Engineer: The target is the SseB protein N-terminal domain-containing protein from Gimesia panareensis.

Target sequence: MTLNEVLAKYKDSPVGVSIVPMTRALENIEVYIPVLEAPSPETRKVTLKISKDKRGLSWAYFYTDRKEFSSAFPEGSKYVATPFKDAFNIIKSDSTFGGIFINRSPEMMYLIPKEVFDQVSETLDDKK

Starting binder: NEDEEEDEDLTVEQLIEVMMHSSNWRKKLYRWYKKHLGDPSDTVTFEVSEDDGGSLLRKVYYVN

Co-folded model of the target and the binder:
Amino acid sequence: MTLNEVLAKYKDSPVGVSIVPMTRALENIEVYIPVLEAPSPETRKVTLKISKDKRGLSWAYFYTDRKEFSSAFPEGSKYVATPFKDAFNIIKSDSTFGGIFINRSPEMMYLIPKEVFDQVSETLDDKK
Amino acid sequence: NEDEEEDEDLTVEQLIEVMMHSSNWRKKLYRWYKKHLGDPSDTVTFEVSEDDGGSLLRKVYYVN
Repeated sequence: MTLNEVLAKYKDSPVGVSIVPMTRALENIEVYIPVLEAPSPETRKVTLKISKDKRGLSWAYFYTDRKEFSSAFPEGSKYVATPFKDAFNIIKSDSTFGGIFINRSPEMMYLIPKEVFDQVSETLDDKK
Repeated sequence: NEDEEEDEDLTVEQLIEVMMHSSNWRKKLYRWYKKHLGDPSDTVTFEVSEDDGGSLLRKVYYVN
């Protein structure tokens, strides 16, 4: 199923029900991720733009296409485009993250809280 | 319920609970996003290995 089809099919379902089909739809997509500065190959460092929740945990922003990204950053922003799996694994490896926001439009918005990170990992690692 | 207040501010924690257990979470997420997620307000820096983070180092693009 495409990402749009999954979001439409599960629009009235809790994340606990939709997270597996969502992960299947995302697993082969490159996501756009806002960065503060160009990555530094010399130091091997990447600086992502994030927000902090009231617990002090960080939330990353992933955009599944250029339209969603441009809508979020109308004045422009630097970004990297990378496979969802690679970006997710980096976020999951850092225990200071509370989750990931996907997109911003009402039709395409989704949220991956850390409470389902294990389910995402299991789905990504489960080869057909 | 105080109710004419459909637009009350949820914390992220309250939003997660709604998303995990409620069927009507998208409207609440969209309202929350409009009030709180205009721009990211902070940063985090990762050191990446060649095996895990190489794709993050390959391309930087700009959007005007």

Analyst: All structures and outcomes here are computed predictions, and none is an experimental measurement.

Engineer: What does W32K/F46L/E50Y/Y62D do to the binder?

Analyst: It is predicted to be neutral, so the start remains the working design. Binder Leu46 keeps its strand pairing but loses target Ile90, Ile91 and Asp94. Lys32 gives up target Phe101. Tyr50 forfeits the salt bridge to target Arg44, while Asp62 forms one with target Lys78, perhaps compensating.

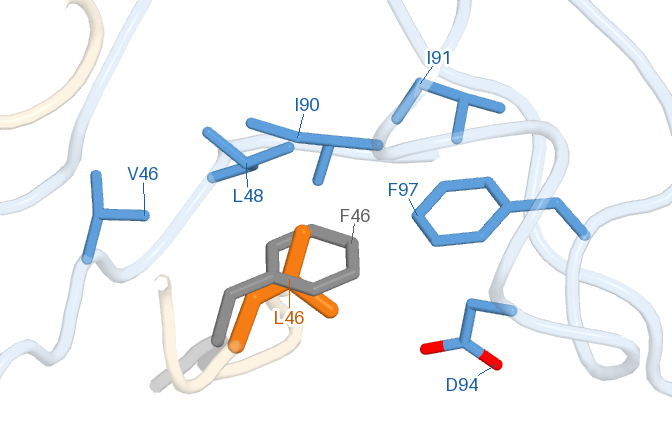
F46L near target Leu48, Ile90 and Phe97, with the old side chain gray, the new one orange and target residues blue. Dashes in these pictures mark polar contacts in a single prediction; the description keeps to bonds found in a majority of the models.

Engineer: And M20R/L29A?

Analyst: This variant performs about the same in silico and is not kept. Binder Met20 lies against target Val15 and Val116, a nonpolar patch that charged arginine only grazes. Ala29 retains target Met109 and Leu111 but loses Tyr110.

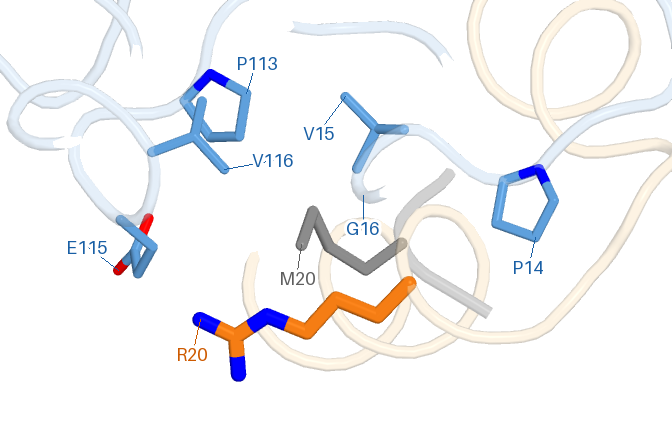
M20R beside target Val15, Glu115 and Val116.

Engineer: What about E13Q/L15I/P40I/E50D?

Analyst: The prediction is neutral, leaving the working design unchanged. Binder Gln13 sheds both a salt bridge with target Arg55 and a likely repulsion from target Asp53, which may cancel. Ile15 loses target Leu111, Ile40 keeps proline's neighbors, and Asp50 still pairs with target Arg44.

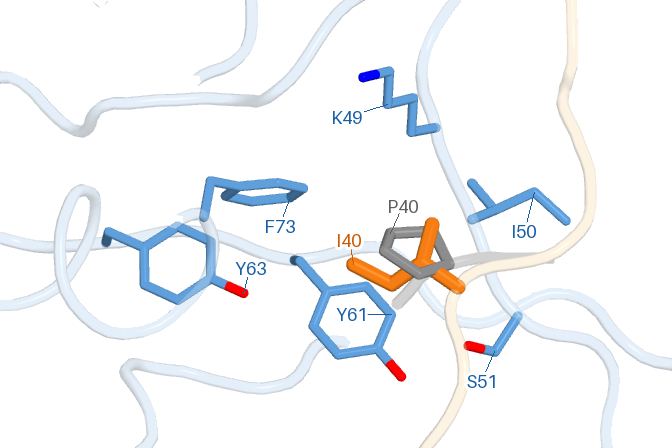
P40I among target Lys49, Ile50, Tyr61 and Phe73.

Engineer: How does S22N/S41L fare?

Analyst: It comes out level in silico and is dropped, though its placement is too uncertain to interpret. In the working design, binder Ser22 brushes target Ser13 and Pro14, and Ser41 bonds backbone to backbone with target Ile50.

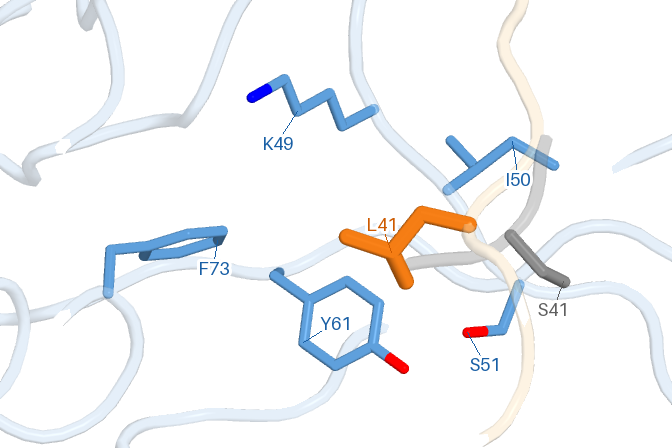
S41L near target Lys49, Ile50 and Ser51.

Engineer: And R26M/L57F?

Analyst: It is predicted to be neutral and is set aside, with its position on the target unresolved. Methionine cannot make binder Arg26's side-chain hydrogen bond to the target Leu7 backbone. Whether Phe57 rests on target Arg44, as leucine does, is unknown.

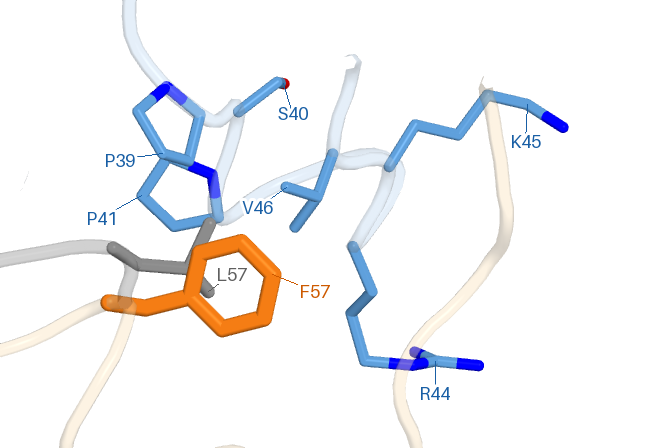
L57F near target Arg44 and Val46.

Engineer: What happens with W32F/S55D/L57N/K59I?

Analyst: Performance in silico is unchanged, and so is the working design. Binder Ser55 hydrogen-bonds to target Thr82 and Asp86, so aspartate there could bring like charges together. The variant has no reliable modelled placement to confirm that.

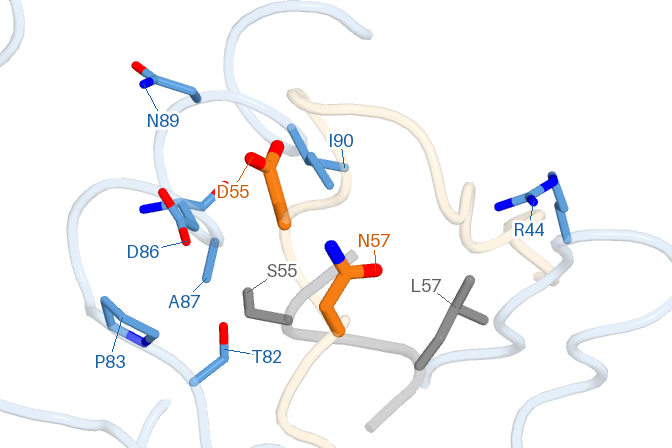
S55D/L57N overlaid on the working design's pose, near target Arg44, Thr82 and Asp86.

Engineer: What about M19A/Y33W/V60A/V63A?

Analyst: It outperforms by a wide margin in silico and becomes the working design. Binder Trp33, on a helix, keeps tyrosine's contacts with target Arg104 and Met109, adds Phe101 and hydrogen-bonds to target Tyr61. The alanines shed some packing, though Ala19 and Ala63 retain backbone bonds to target Val15 and Ser77. The larger indole ring plausibly fills its site better, but no mutation is isolated.

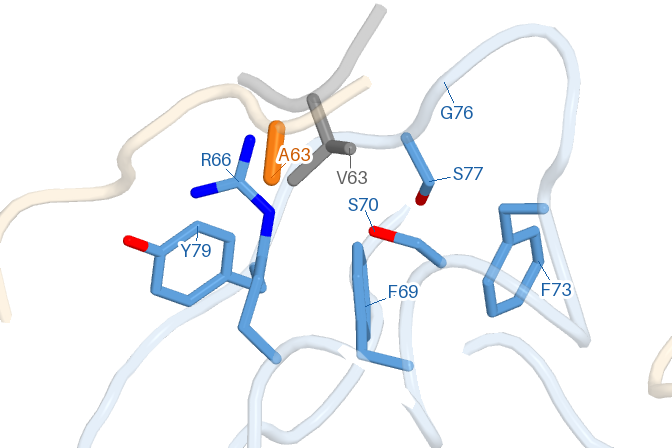
V63A among target Arg66, Phe69, Ser77 and Tyr79.

Engineer: And E13K/L29V/L56A/A63F on top of that?

Analyst: The set is predicted to be deleterious and is discarded. Binder Ala56 loses leucine's hydrophobic contacts with target Val46, Leu48, Ala87 and Ile90, while Val29 loses target Leu111. Lys13 puts a positive charge near target Arg55. Phe63 reaches target Tyr32, apparently without making up the difference.

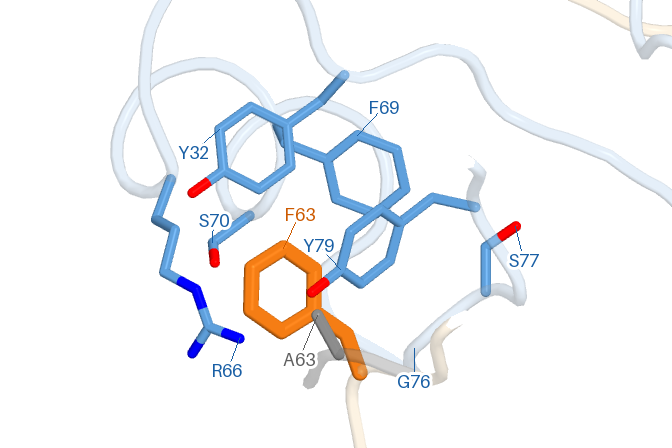
A63F among target Tyr32, Arg66, Phe69 and Tyr79.

Engineer: How about D39E/Y62H?

Analyst: It underperforms heavily in silico and is not adopted. Binder Glu39 loses aspartate's salt bridge to target Arg104, and nearby Gly38 and Trp33 lose their hydrogen bonds to target Tyr61. One extra methylene may unsettle this loop. His62 also lacks tyrosine's bond to the target Glu75 backbone, so either mutation could be responsible.

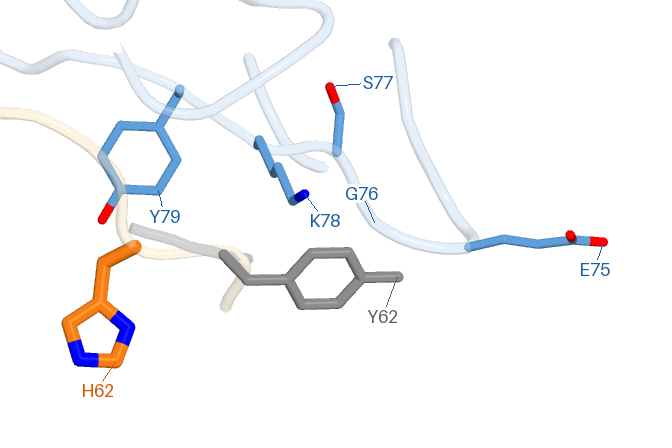
Y62H beside target Glu75 through Tyr79.

Engineer: And Y30W/D42E/A60S/Y62H?

Analyst: The predicted effect is deleterious, so the working design stands. Binder His62 again misses target Glu75 and Lys78. Trp30 gains a hydrogen bond to the target Arg104 backbone, Glu42 adds target Lys52, and Ser60 stays on target Ala38. The recurring histidine is a suspect, though it never appears alone.

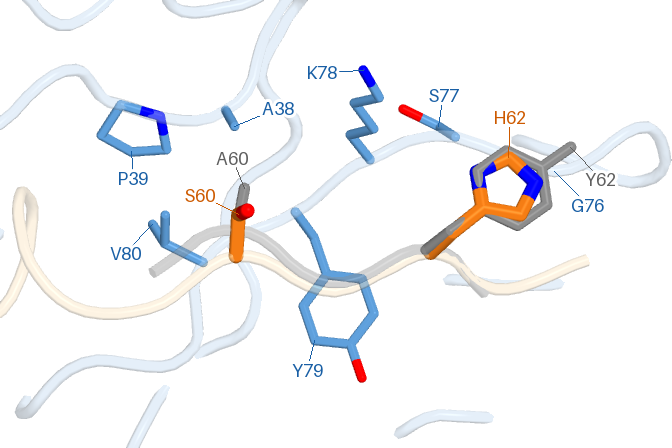
Y62H/A60S near target Ala38, Gly76, Ser77 and Lys78.

Engineer: What does N1S/E8A/S23P/H36Q do?

Analyst: It is predicted to be beneficial and is carried forward. Binder Pro23 settles against target Asp12, which serine only skims, and may stiffen the loop between the helices. Gln36 brushes target Lys54, while positions 1 and 8 make no lasting contact. Such small changes leave the gain largely unexplained.

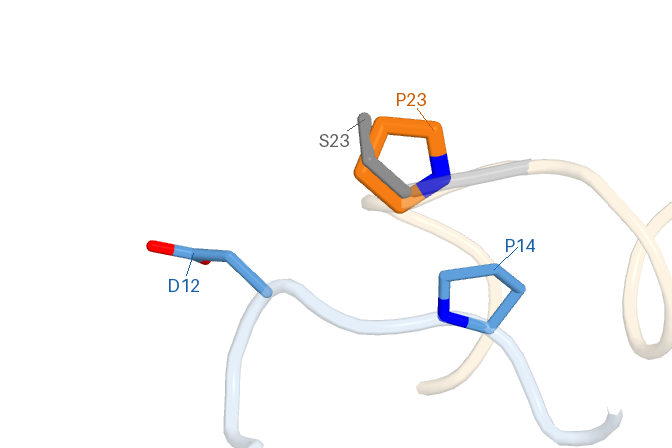
S23P beside target Asp12 and Pro14.

Engineer: And I16L/A19F/L56W/K59M?

Analyst: In silico it underperforms severely and is dropped. Binder Leu16 loses isoleucine's contacts with target Trp59 and Glu115, and Met59 sits free. Phe19 and Trp56 touch more hydrophobic target surface, but binder Val48 and Ser49 lose backbone hydrogen bonds to target Arg44. The added bulk may displace neighboring segments.

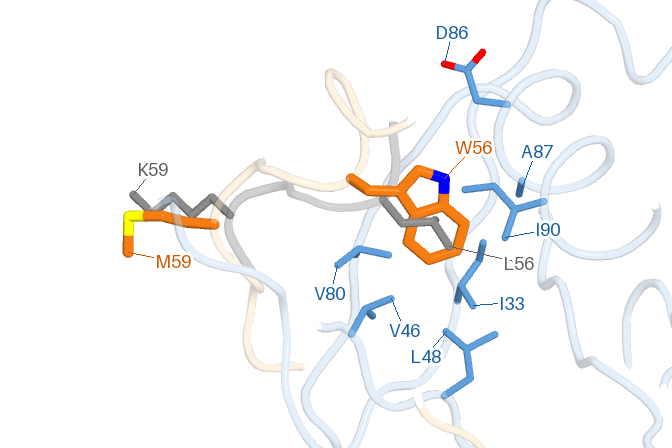
L56W/K59M near target Ile33, Val46, Leu48 and Ile90.

Engineer: What about P40L/D42Q/F46N/R58Q?

Analyst: It is predicted to be strongly deleterious and is rejected, with no dependable placement to inspect. Binder Phe46 normally covers target Leu48 and Phe97, a surface probably ill suited to polar asparagine. Gln58 also removes the charge that pairs with target Glu30.

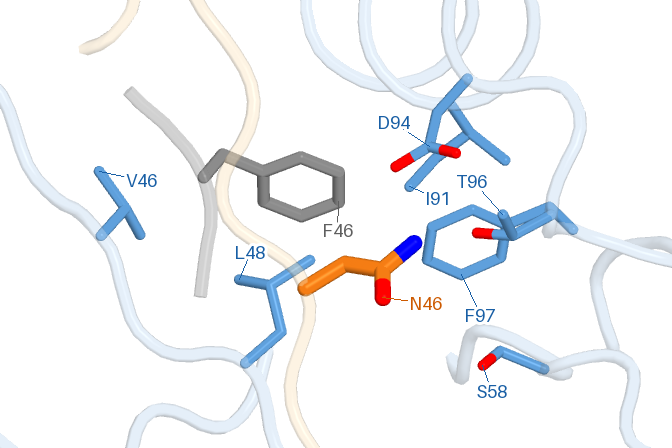
F46N overlaid on the working design's pose, near target Val46, Leu48 and Phe97.

Engineer: How does D3E/S55G do?

Analyst: It outperforms in silico and takes over as the working design. Binder Ser55 rests against target Asp86, whereas Gly55 hydrogen-bonds through its backbone to target Thr82. Glycine's flexibility may ease that fit. Glu3 has no stable target contact, though its contribution cannot be excluded.

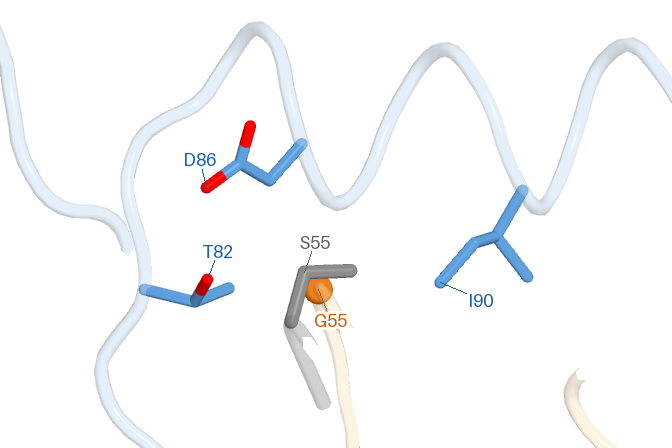
S55G near target Thr82, Asp86 and Ile90.

Engineer: And H21K/R58N/Y61F/Y62L?

Analyst: The prediction is strongly deleterious, so nothing is kept. Binder Leu62 touches only target Ser77, losing the Glu75 hydrogen bond. Asn58 bonds to the target Ala81 backbone but leaves Val80 and Thr82, and Gly55 loses its bond. Lys21 and Phe61 change little, which points tentatively to positions 58 and 62.

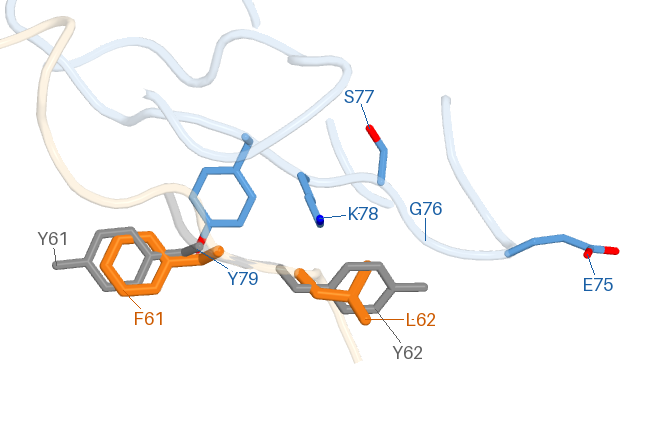
Y62L/Y61F beside target Glu75 through Tyr79.

Engineer: What about Q36F/V44A/S49N/G55M?

Analyst: It underperforms sharply in silico and is not taken up. Binder Ala44 and Met55 keep their predecessors' contacts, but Asn49 loses its backbone bond to target Arg44. Near Phe36, binder Trp33 loses its bond to target Tyr61, and Leu29 leaves target Met109 and Leu111. That suggests a shifted helix, with no single cause established.

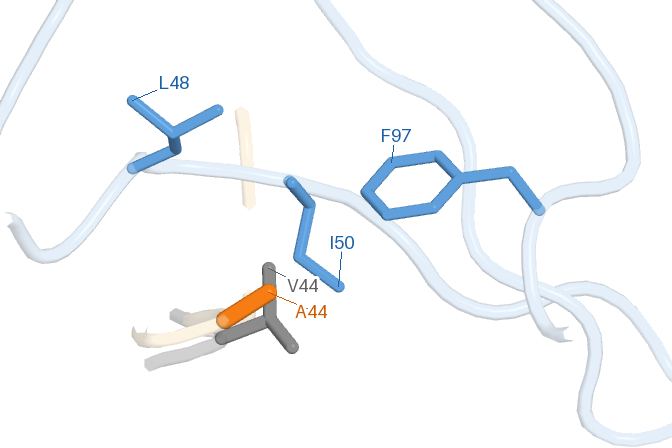
V44A against target Leu48, Ile50 and Phe97.

Engineer: Which design is best overall?

Analyst: The one combining M19A/Y33W/V60A/V63A, N1S/E8A/S23P/H36Q and D3E/S55G. It far outperforms the start in silico, with a confidently modelled interface.

Final binder: SEEEEEDADLTVEQLIEVAMHSPNWRKKLYRWWKKQLGDPSDTVTFEVSEDDGGGLLRKAYYAN

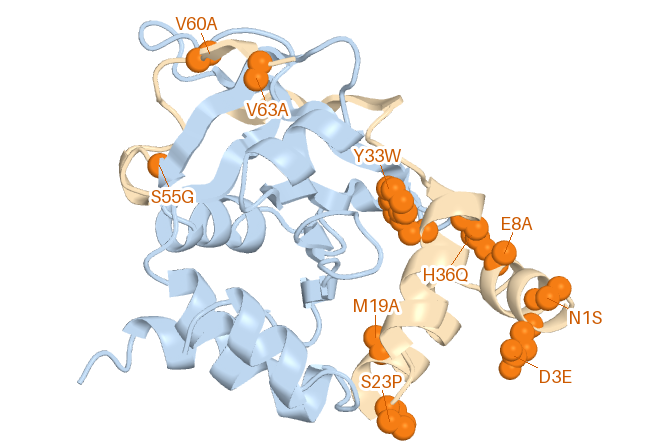
The final complex, with the target pale blue, the binder pale orange and side chains differing from the start as orange spheres.

Engineer: What does this target want from a binder?

Analyst: The predictions favor backbone pairing from binder residues 41–48 along target Arg44–Ile50, and from Tyr61 and Ala63 to target Tyr79 and Ser77. They favor hydrophobic binder side chains at Val44, Phe46 and Leu56 over the target surface around Leu48, with Ile16, Trp25 and Leu29 covering the region around target Leu111 and Pro113.

The favored binder also has tryptophan at 33 against target Tyr61 and Phe101, aspartate at 39 for target Arg104, and tyrosine at 62 reaching target Glu75. Small residues at 19, 55, 60 and 63, and proline at 23, accompany the gains.

Mutations always come in groups, so the cautions are inferences: avoid a polar residue at 46, alanine or tryptophan at 56, histidine or leucine at 62, and extra packing that costs backbone hydrogen bonds.